Interviewer: What is the target?

Designer: Cas2, a CRISPR-associated endoribonuclease from Cytophagales, possibly just one domain of it. The binder is a nanobody. Every structure and outcome here is a computed prediction, not an assay result.

Interviewer: The target sequence is: MTYLILYDISEDRIRTHISKHLEERGCRRVQKSVFMAKMSIEKYHEIRDYLQQIQDEYENDDTILFIPISQQVLRETYMIGNNIPFLDAVDDKKVLIF

The starting nanobody is: QVQLQESGGGLVQAGGSLRLSCAASGRTRDALLMGWFRQAPGKEREFVAAVTWIMGDTYYADSVKGRFTISRDNAKNTVFLQMNSLKPEDTAVYYCAGGRGIRGYNEVAGMKYWGKGTQVTVSS

Predicted complex (target, then binder):
């Protein structure tokens, strides 16, 4: 299942931890605070639980959204401008993690 | 229920070093912030240092900055306090403490769990 992951976090340290974790887990950054990834249910739960622990640690109520998106919705997306990471995410290209 | 057990206290000469350890057990997820407080005779318990489990952010009282270093080992559920350049005024019972999160990290009232304490004595 493909997820769009959006966050609106005011604290810079929290945002950095979130983005670093998402990148380490193979999620593709498509905008400043927006990631996309196709992932199994197990990987989705792992990422979701880890981000919840970060929020609990900071006792923070800023939001993080995980929006499941079908391939049809992704293919029907209209883009103004040029966003290579988004196009790569729609084409299901893998992020290389060493 | 989180249980905290300190070790590493003792007697040391001024200018010396000690390393305190605090092992956490039980429902350790209930204590996402870990820290050290100290209490000298006739004084109130005061904040020394704290660290967050997940992100590893550190916080220090002004009186110990540059001399003390807090760290954690997530795999062992253990927090450490490296105390360098010790002064007689550092003499106190040192308590390991655990709080829910970062709110109140420097306050006794912000802590839910306490160890029994370990004596640190710094002689002239």
């Amino acid at each position: 299942m493909t997820y769009l992951i959006l966050y609106d976090i005011s604290e810079d340290r929290i945002r950095t931890h979130i983005s670093k974790h998402l990148e380490e887990r193979g999620c593709r950054r498509v905008q400043k605070s927006v990631f996309m990834a196709k992932m199994s249910i197990e990987k989705y739960h792992e990422i979701r639980d880890y981000l919840q622990q970060i929020q609990d640690e900071y006792e923070n109520d800023d939001t993080i959204l995980f929006i499941p998106i079908s391939q049809q919705v992704l293919r029907e997306t209209y883009m103004i401008g040029n966003n290579i990471p988004f196009l790569d995410a729609v084409d299901d290209k893998k992020v290389l993690i060493f | 229920q989180v249980q905290l057990q300190e070790s590493g206290g003792g007697l040391v000469q001024a200018g010396g070093s000690l390393r305190l350890s605090c092992a956490a057990s039980g429902r350790t997820r209930d204590a996402l912030l870990m820290g050290w407080f100290r209490q000298a005779p006739g004084k109130e318990r005061e904040f020394v240092a704290a660290v967050t489990w997940i992100m590893g952010d550190t916080y220090y009282a002004d009186s110990v900055k540059g001399r003390f270093t807090i760290s954690r080992d997530n795999a062992k559920n253990t927090v450490f306090l490296q105390m360098n350049s010790l002064k007689p005024e550092d003499t106190a019972v040192y308590y390991c403490a655990g709080g829910r999160g970062i709110r109140g990290y420097n306050e006794v009232a912000g802590m839910k769990y306490w160890g029994k304490g370990t004596q640190v004595t710094v002689s002239s």

Where is the site?

Designer: It spans the target's helical residues R13, H17, Y50, Q53, I54, D56, E57 and Y58, plus loop residues E59 and D61. Numbering is sequential along each chain, with no antibody scheme. The starting nanobody has no reliable predicted pose.

Interviewer: Each mutant is compared with the parent sequence, the best so far, and swaps always name binder residues. Would M55R, in CDR2, hurt the binder's grip?

Designer: Yes, it is predicted to weaken binding. This trades a greasy side chain for a positive one, but neither version docks convincingly, so contacts can't explain the result.

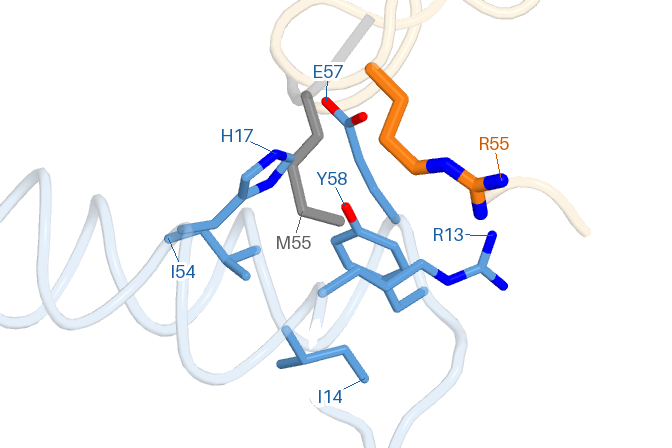
M55R near target H17, I54 and E57, with the old side chain gray, the new one orange and target residues blue. These views use one predicted model apiece and draw its polar contacts as dashes; only those that persist from model to model count as bonds in the text.

Interviewer: With D57W, also in CDR2, is binding tightened or loosened?

Designer: Seemingly neither, in the prediction. Replacing an acid with a large aromatic leaves the pose unsettled, and the parent sequence stays.

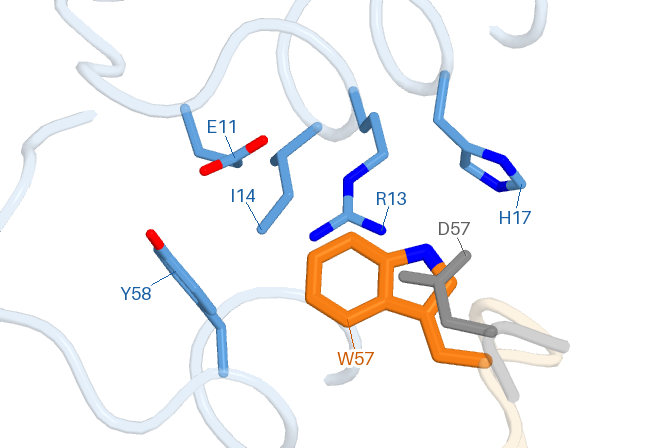
D57W near target R13, H17 and Y58.

Interviewer: Does pairing I54F and Y59W in CDR2 represent an improvement?

Designer: Yes, a large predicted one, and both carry forward. A definite pose emerges. The binder's F54 rests against target Y50, Q53 and E57, its backbone hydrogen-bonding to E57, while W59 lies against target R13. Broad rings plausibly suit both spots, but neither swap can take sole credit.

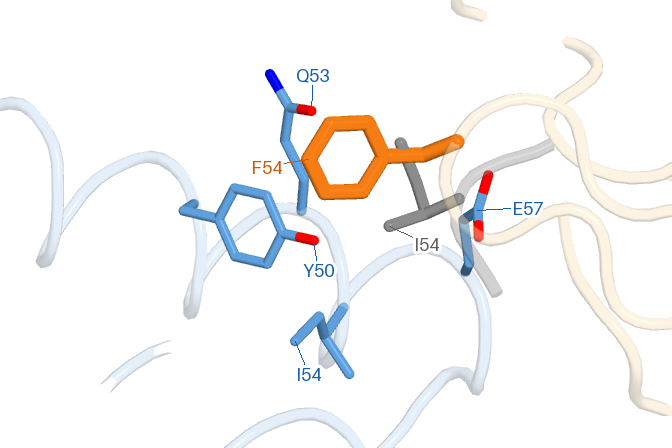
I54F beside target Y50, Q53, I54 and E57.

Interviewer: Would T58V, in CDR2, hurt the grip?

Designer: No, predicted binding holds steady. Threonine and valine both only graze target R13, so the hydroxyl seems dispensable. The parent sequence keeps threonine.

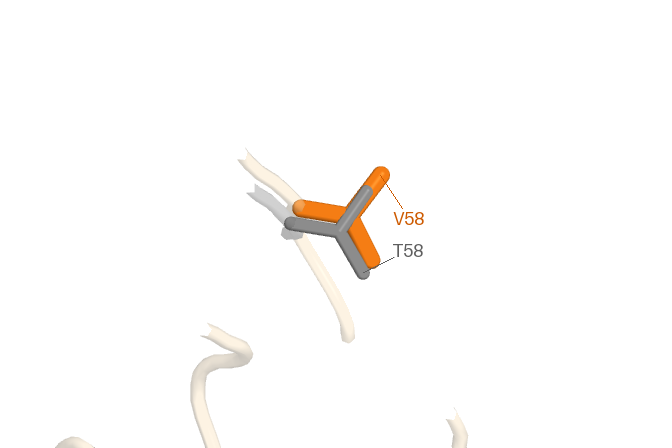
T58V, with no target residue close enough to draw.

Interviewer: Does W59D tighten or loosen binding?

Designer: It loosens it, by the look of the model. Tryptophan leans on target R13, whereas aspartate finds no lasting contact, although the binder's M55 picks up target E57. An aromatic face apparently serves this arginine better than a short, oppositely charged side chain.

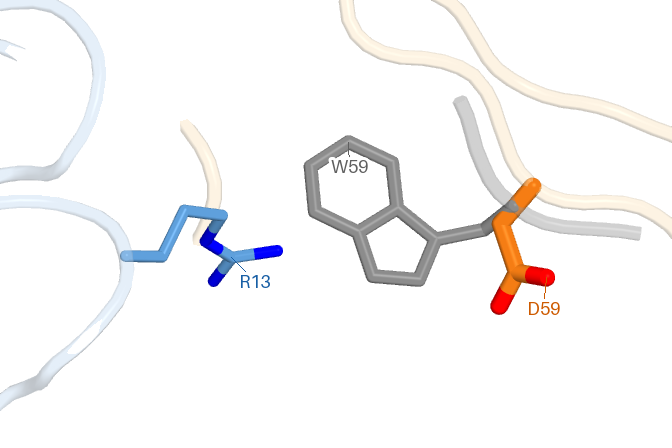
W59D beside target R13.

Interviewer: Is L32F, in CDR1, an improvement?

Designer: No, a predicted regression. Both side chains sit against target D56 and E57, and the binder's D57 even gains a salt bridge to target R13. The contacts don't explain the decline, though a ring may be a poor neighbour for acids.

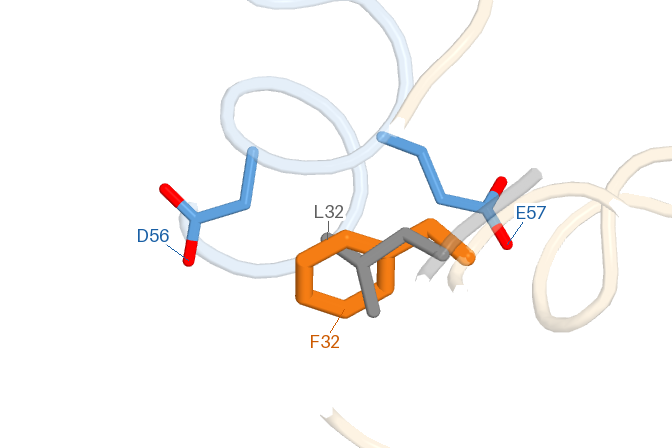
L32F beside target D56 and E57.

Interviewer: Would T58A weaken the hold?

Designer: No, the expected binding is about the same, and the parent sequence stands. Alanine brushes target R13 just as threonine does, again suggesting this side chain contributes little.

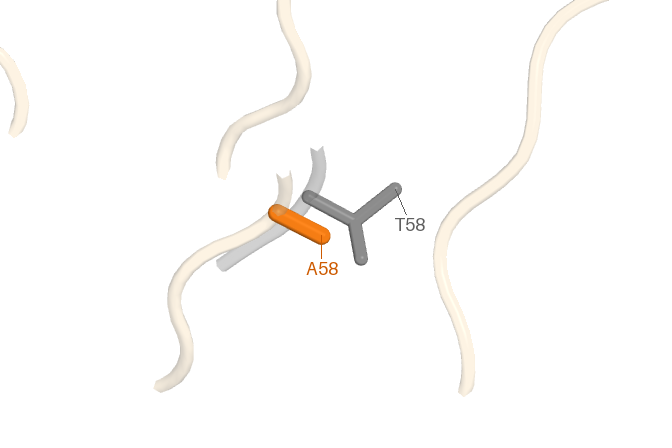
T58A, with no target residue within drawing range.

Interviewer: With F54W plus I102N in CDR3, is binding tighter or looser?

Designer: Much looser, as modelled, and the pose becomes uncertain. In the parent sequence, F54 lies against target Y50, Q53 and E57. The binder's I102 touches target Y58, pairs backbone to backbone with E57, and bonds through its backbone to E59. Tryptophan may be too big or asparagine may unsettle the loop, but the effects can't be separated.

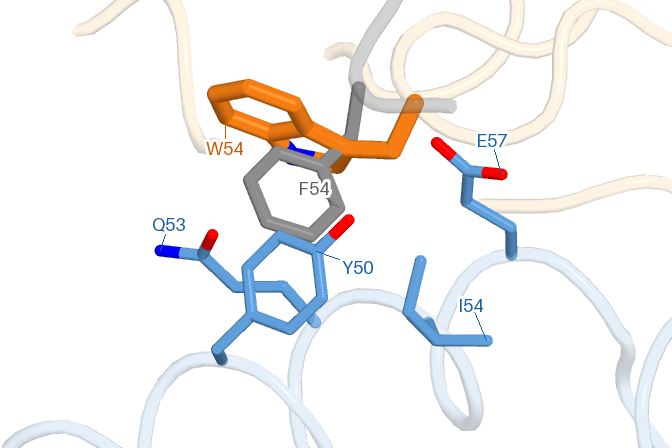
F54W beside target Y50, Q53, I54 and E57.

Interviewer: Does M55F improve binding?

Designer: No, the prediction is a severe regression. Methionine nestles against target H17, Y50 and I54, with a backbone hydrogen bond to E57. With phenylalanine there is no dependable pose, perhaps because a rigid ring can't fit that space.

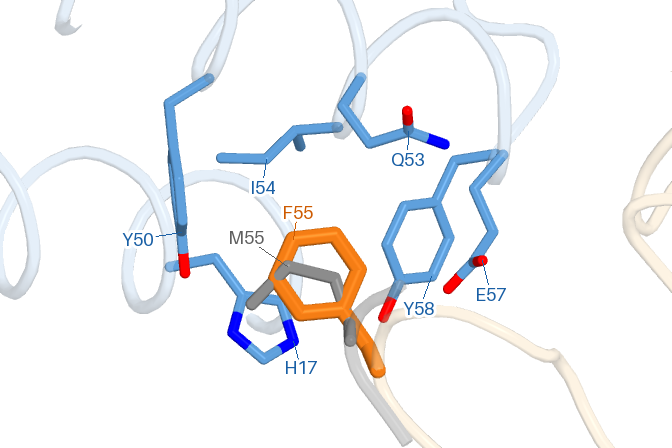
M55F among target H17, Y50, I54 and E57.

Interviewer: Would M55F together with G101Y and R103K, both in CDR3, hurt the grip?

Designer: Yes, badly, in the prediction. In the parent sequence, G101 skims target E57 and E59, and R103 rests on and hydrogen-bonds with E59. The mutant has no clear pose. M55F does that alone, so we learn little about the other swaps.

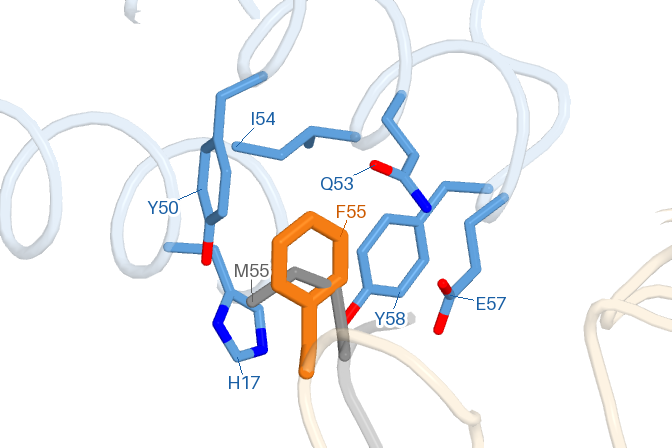
M55F, from the combined mutant, among target H17, Y50, I54 and E57.

Interviewer: With L32R, is binding tightened or loosened?

Designer: Tightened, by the look of the prediction, and this becomes the parent sequence. Arginine lies against target D56 and E57 as leucine does, and the binder's T52 gains a hydrogen bond to E57. Positive charge probably suits this acidic patch better than leucine or phenylalanine, though no salt bridge appears.

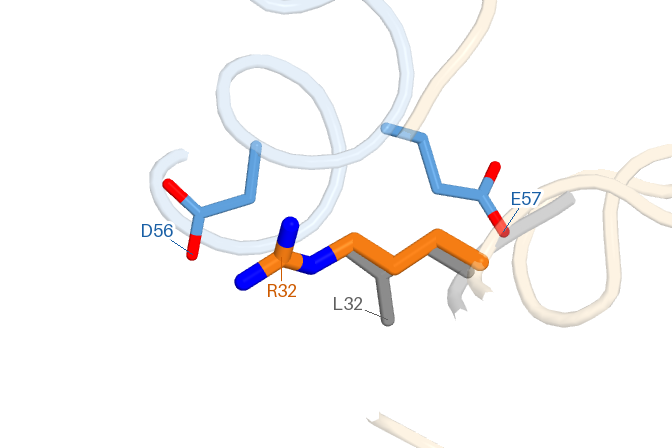
L32R beside target D56 and E57.

Interviewer: Does G101T represent an improvement?

Designer: No, a large predicted regression. Threonine presses on target E59, which glycine only skims. The binder's R32 gains a salt bridge to E59, and M55 reaches target Y58. But I102 loses its backbone bonds to target E57 and E59, and F54 leaves target I54. A side chain here seems to displace the CDR3 backbone, and the new contacts don't compensate.

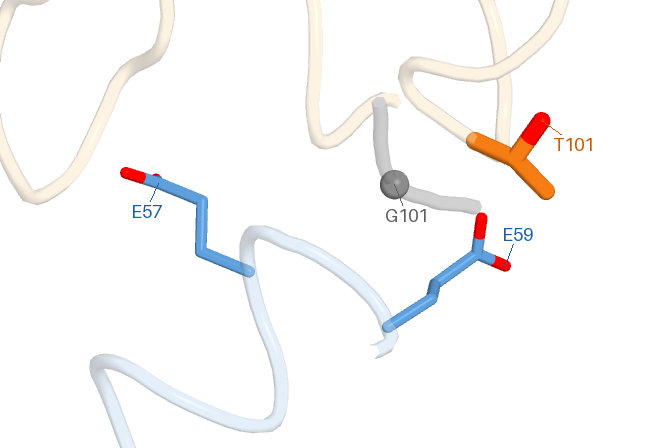
G101T beside target E57 and E59.

Interviewer: Would G101D hurt the grip?

Designer: Yes, predicted binding falls sharply, with no trustworthy pose. Aspartate adds bulk and negative charge where glycine sits close to target E57 and E59. Since neutral threonine also fares badly, space or backbone flexibility probably matters beyond charge.

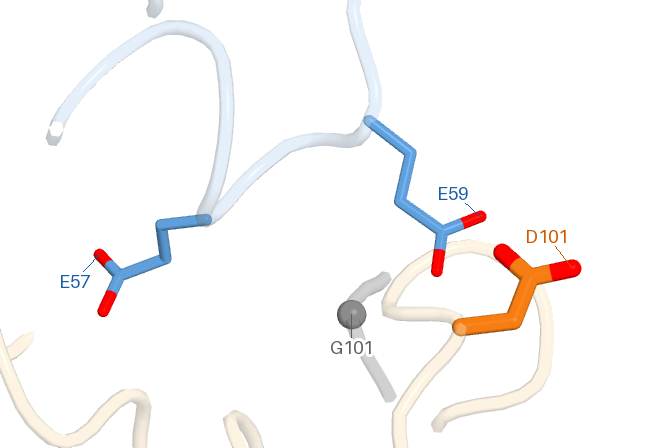
G101D beside target E57 and E59.

Interviewer: Does M55L tighten or loosen binding?

Designer: It tightens it in the model, and leucine carries forward. It keeps methionine's contacts with target H17 and I54 and the backbone bond to E57, and adds packing against E57 and Y58. The binder's W59 also reaches target Y58, though F54 loses target I54. Given the arginine and phenylalanine results, this spot seems to prefer a medium aliphatic side chain.

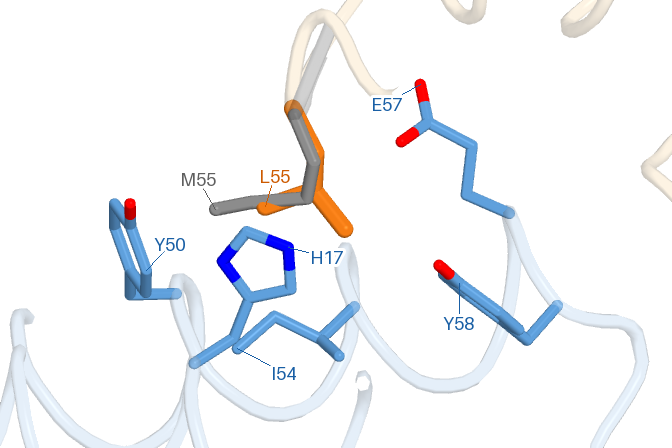
M55L among target H17, I54, E57 and Y58.

Interviewer: Is R32K with T52Y and F54S, the latter two in CDR2, an improvement?

Designer: No, a steep predicted regression, without a credible pose. Lysine keeps the charge beside target D56 and E57, but tyrosine replaces a small hydrogen-bonding partner of E57, and serine removes the ring against target Y50 and Q53. No single swap can be blamed.

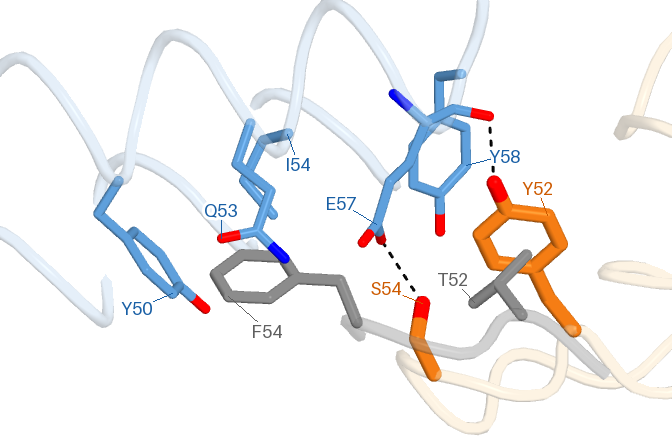
F54S and T52Y near target Y50, Q53 and E57.

Interviewer: Would I102T, A109S and K112R, all in CDR3, hurt the grip?

Designer: No, they are predicted to improve it, and all three carry forward. Threonine keeps isoleucine's backbone bonds to target E57 and E59 and its contact with Y58. Binder positions 109 and 112 have no persistent target contact before or after. The contacts therefore don't explain the gain or show which swap supplies it.

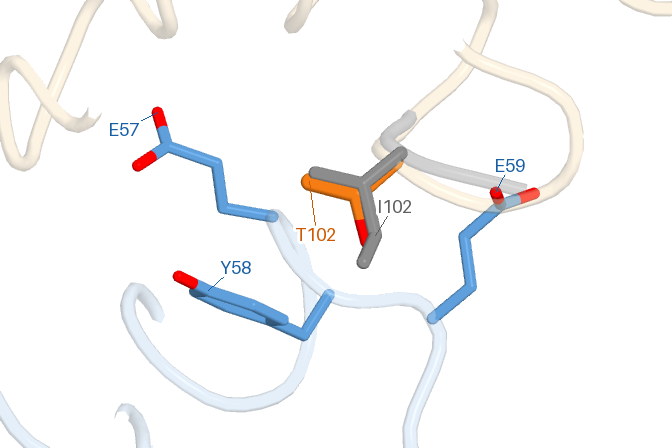
I102T beside target E57, Y58 and E59.

Interviewer: With R32K, T52D and R103M, is binding tightened or loosened?

Designer: Greatly loosened, going by the prediction, and no firm pose remains. In the parent sequence, R32 meets target D56 and E57, T52 hydrogen-bonds to E57, and R103 holds E59. The mutant puts an acid by E57 and removes a positive charge by E59. Either could hurt, as could the lysine, but none is isolated.

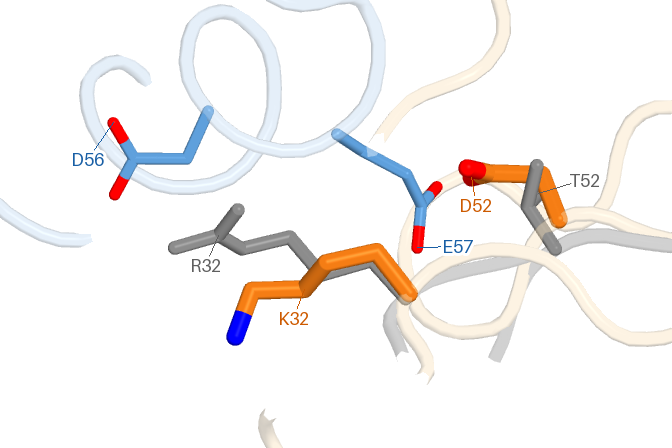
T52D and R32K, laid onto the parent sequence's pose, near target D56 and E57.

Interviewer: Which design is best overall?

Designer: The one carrying L32R, I54F, M55L, Y59W, I102T, A109S and K112R. It has a confidently modelled interface and is predicted to bind far better than the start.

Its sequence is: QVQLQESGGGLVQAGGSLRLSCAASGRTRDARLMGWFRQAPGKEREFVAAVTWFLGDTWYADSVKGRFTISRDNAKNTVFLQMNSLKPEDTAVYYCAGGRGTRGYNEVSGMRYWGKGTQVTVSS

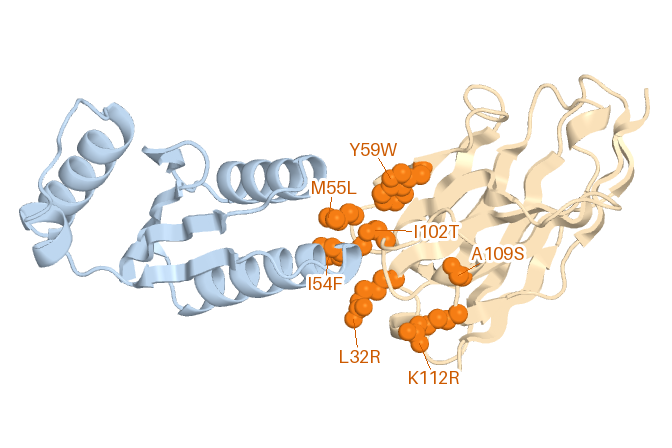
The final complex, with the target pale blue, the binder pale orange and side chains that differ from the start as orange spheres.

Interviewer: What does this target want from a binder?

Designer: The predictions favor a binder built around target E57 and E59. E57 hydrogen-bonds with the binder's T52 and the backbone of W53, F54, L55 and T102, while E59 engages the backbone of binder residues 101 to 103. Glycine at 101 appears to keep that arrangement in place.

Around this core, they favor arginine at binder position 32 beside target D56 and E57, phenylalanine at 54 against target Y50 and Q53, leucine at 55 against target H17, I54 and Y58, and tryptophan at 59 against target R13 and Y58. The binder's D57 hydrogen-bonds to target H17 and Y58. T52 and R103 look worth keeping, though neither is changed alone, while position 58 tolerates valine or alanine.

They disfavor phenylalanine at binder position 32 or 55, aspartate at 59, and threonine or aspartate at 101. An extra salt bridge doesn't guarantee better predicted binding, especially when backbone hydrogen bonds are lost.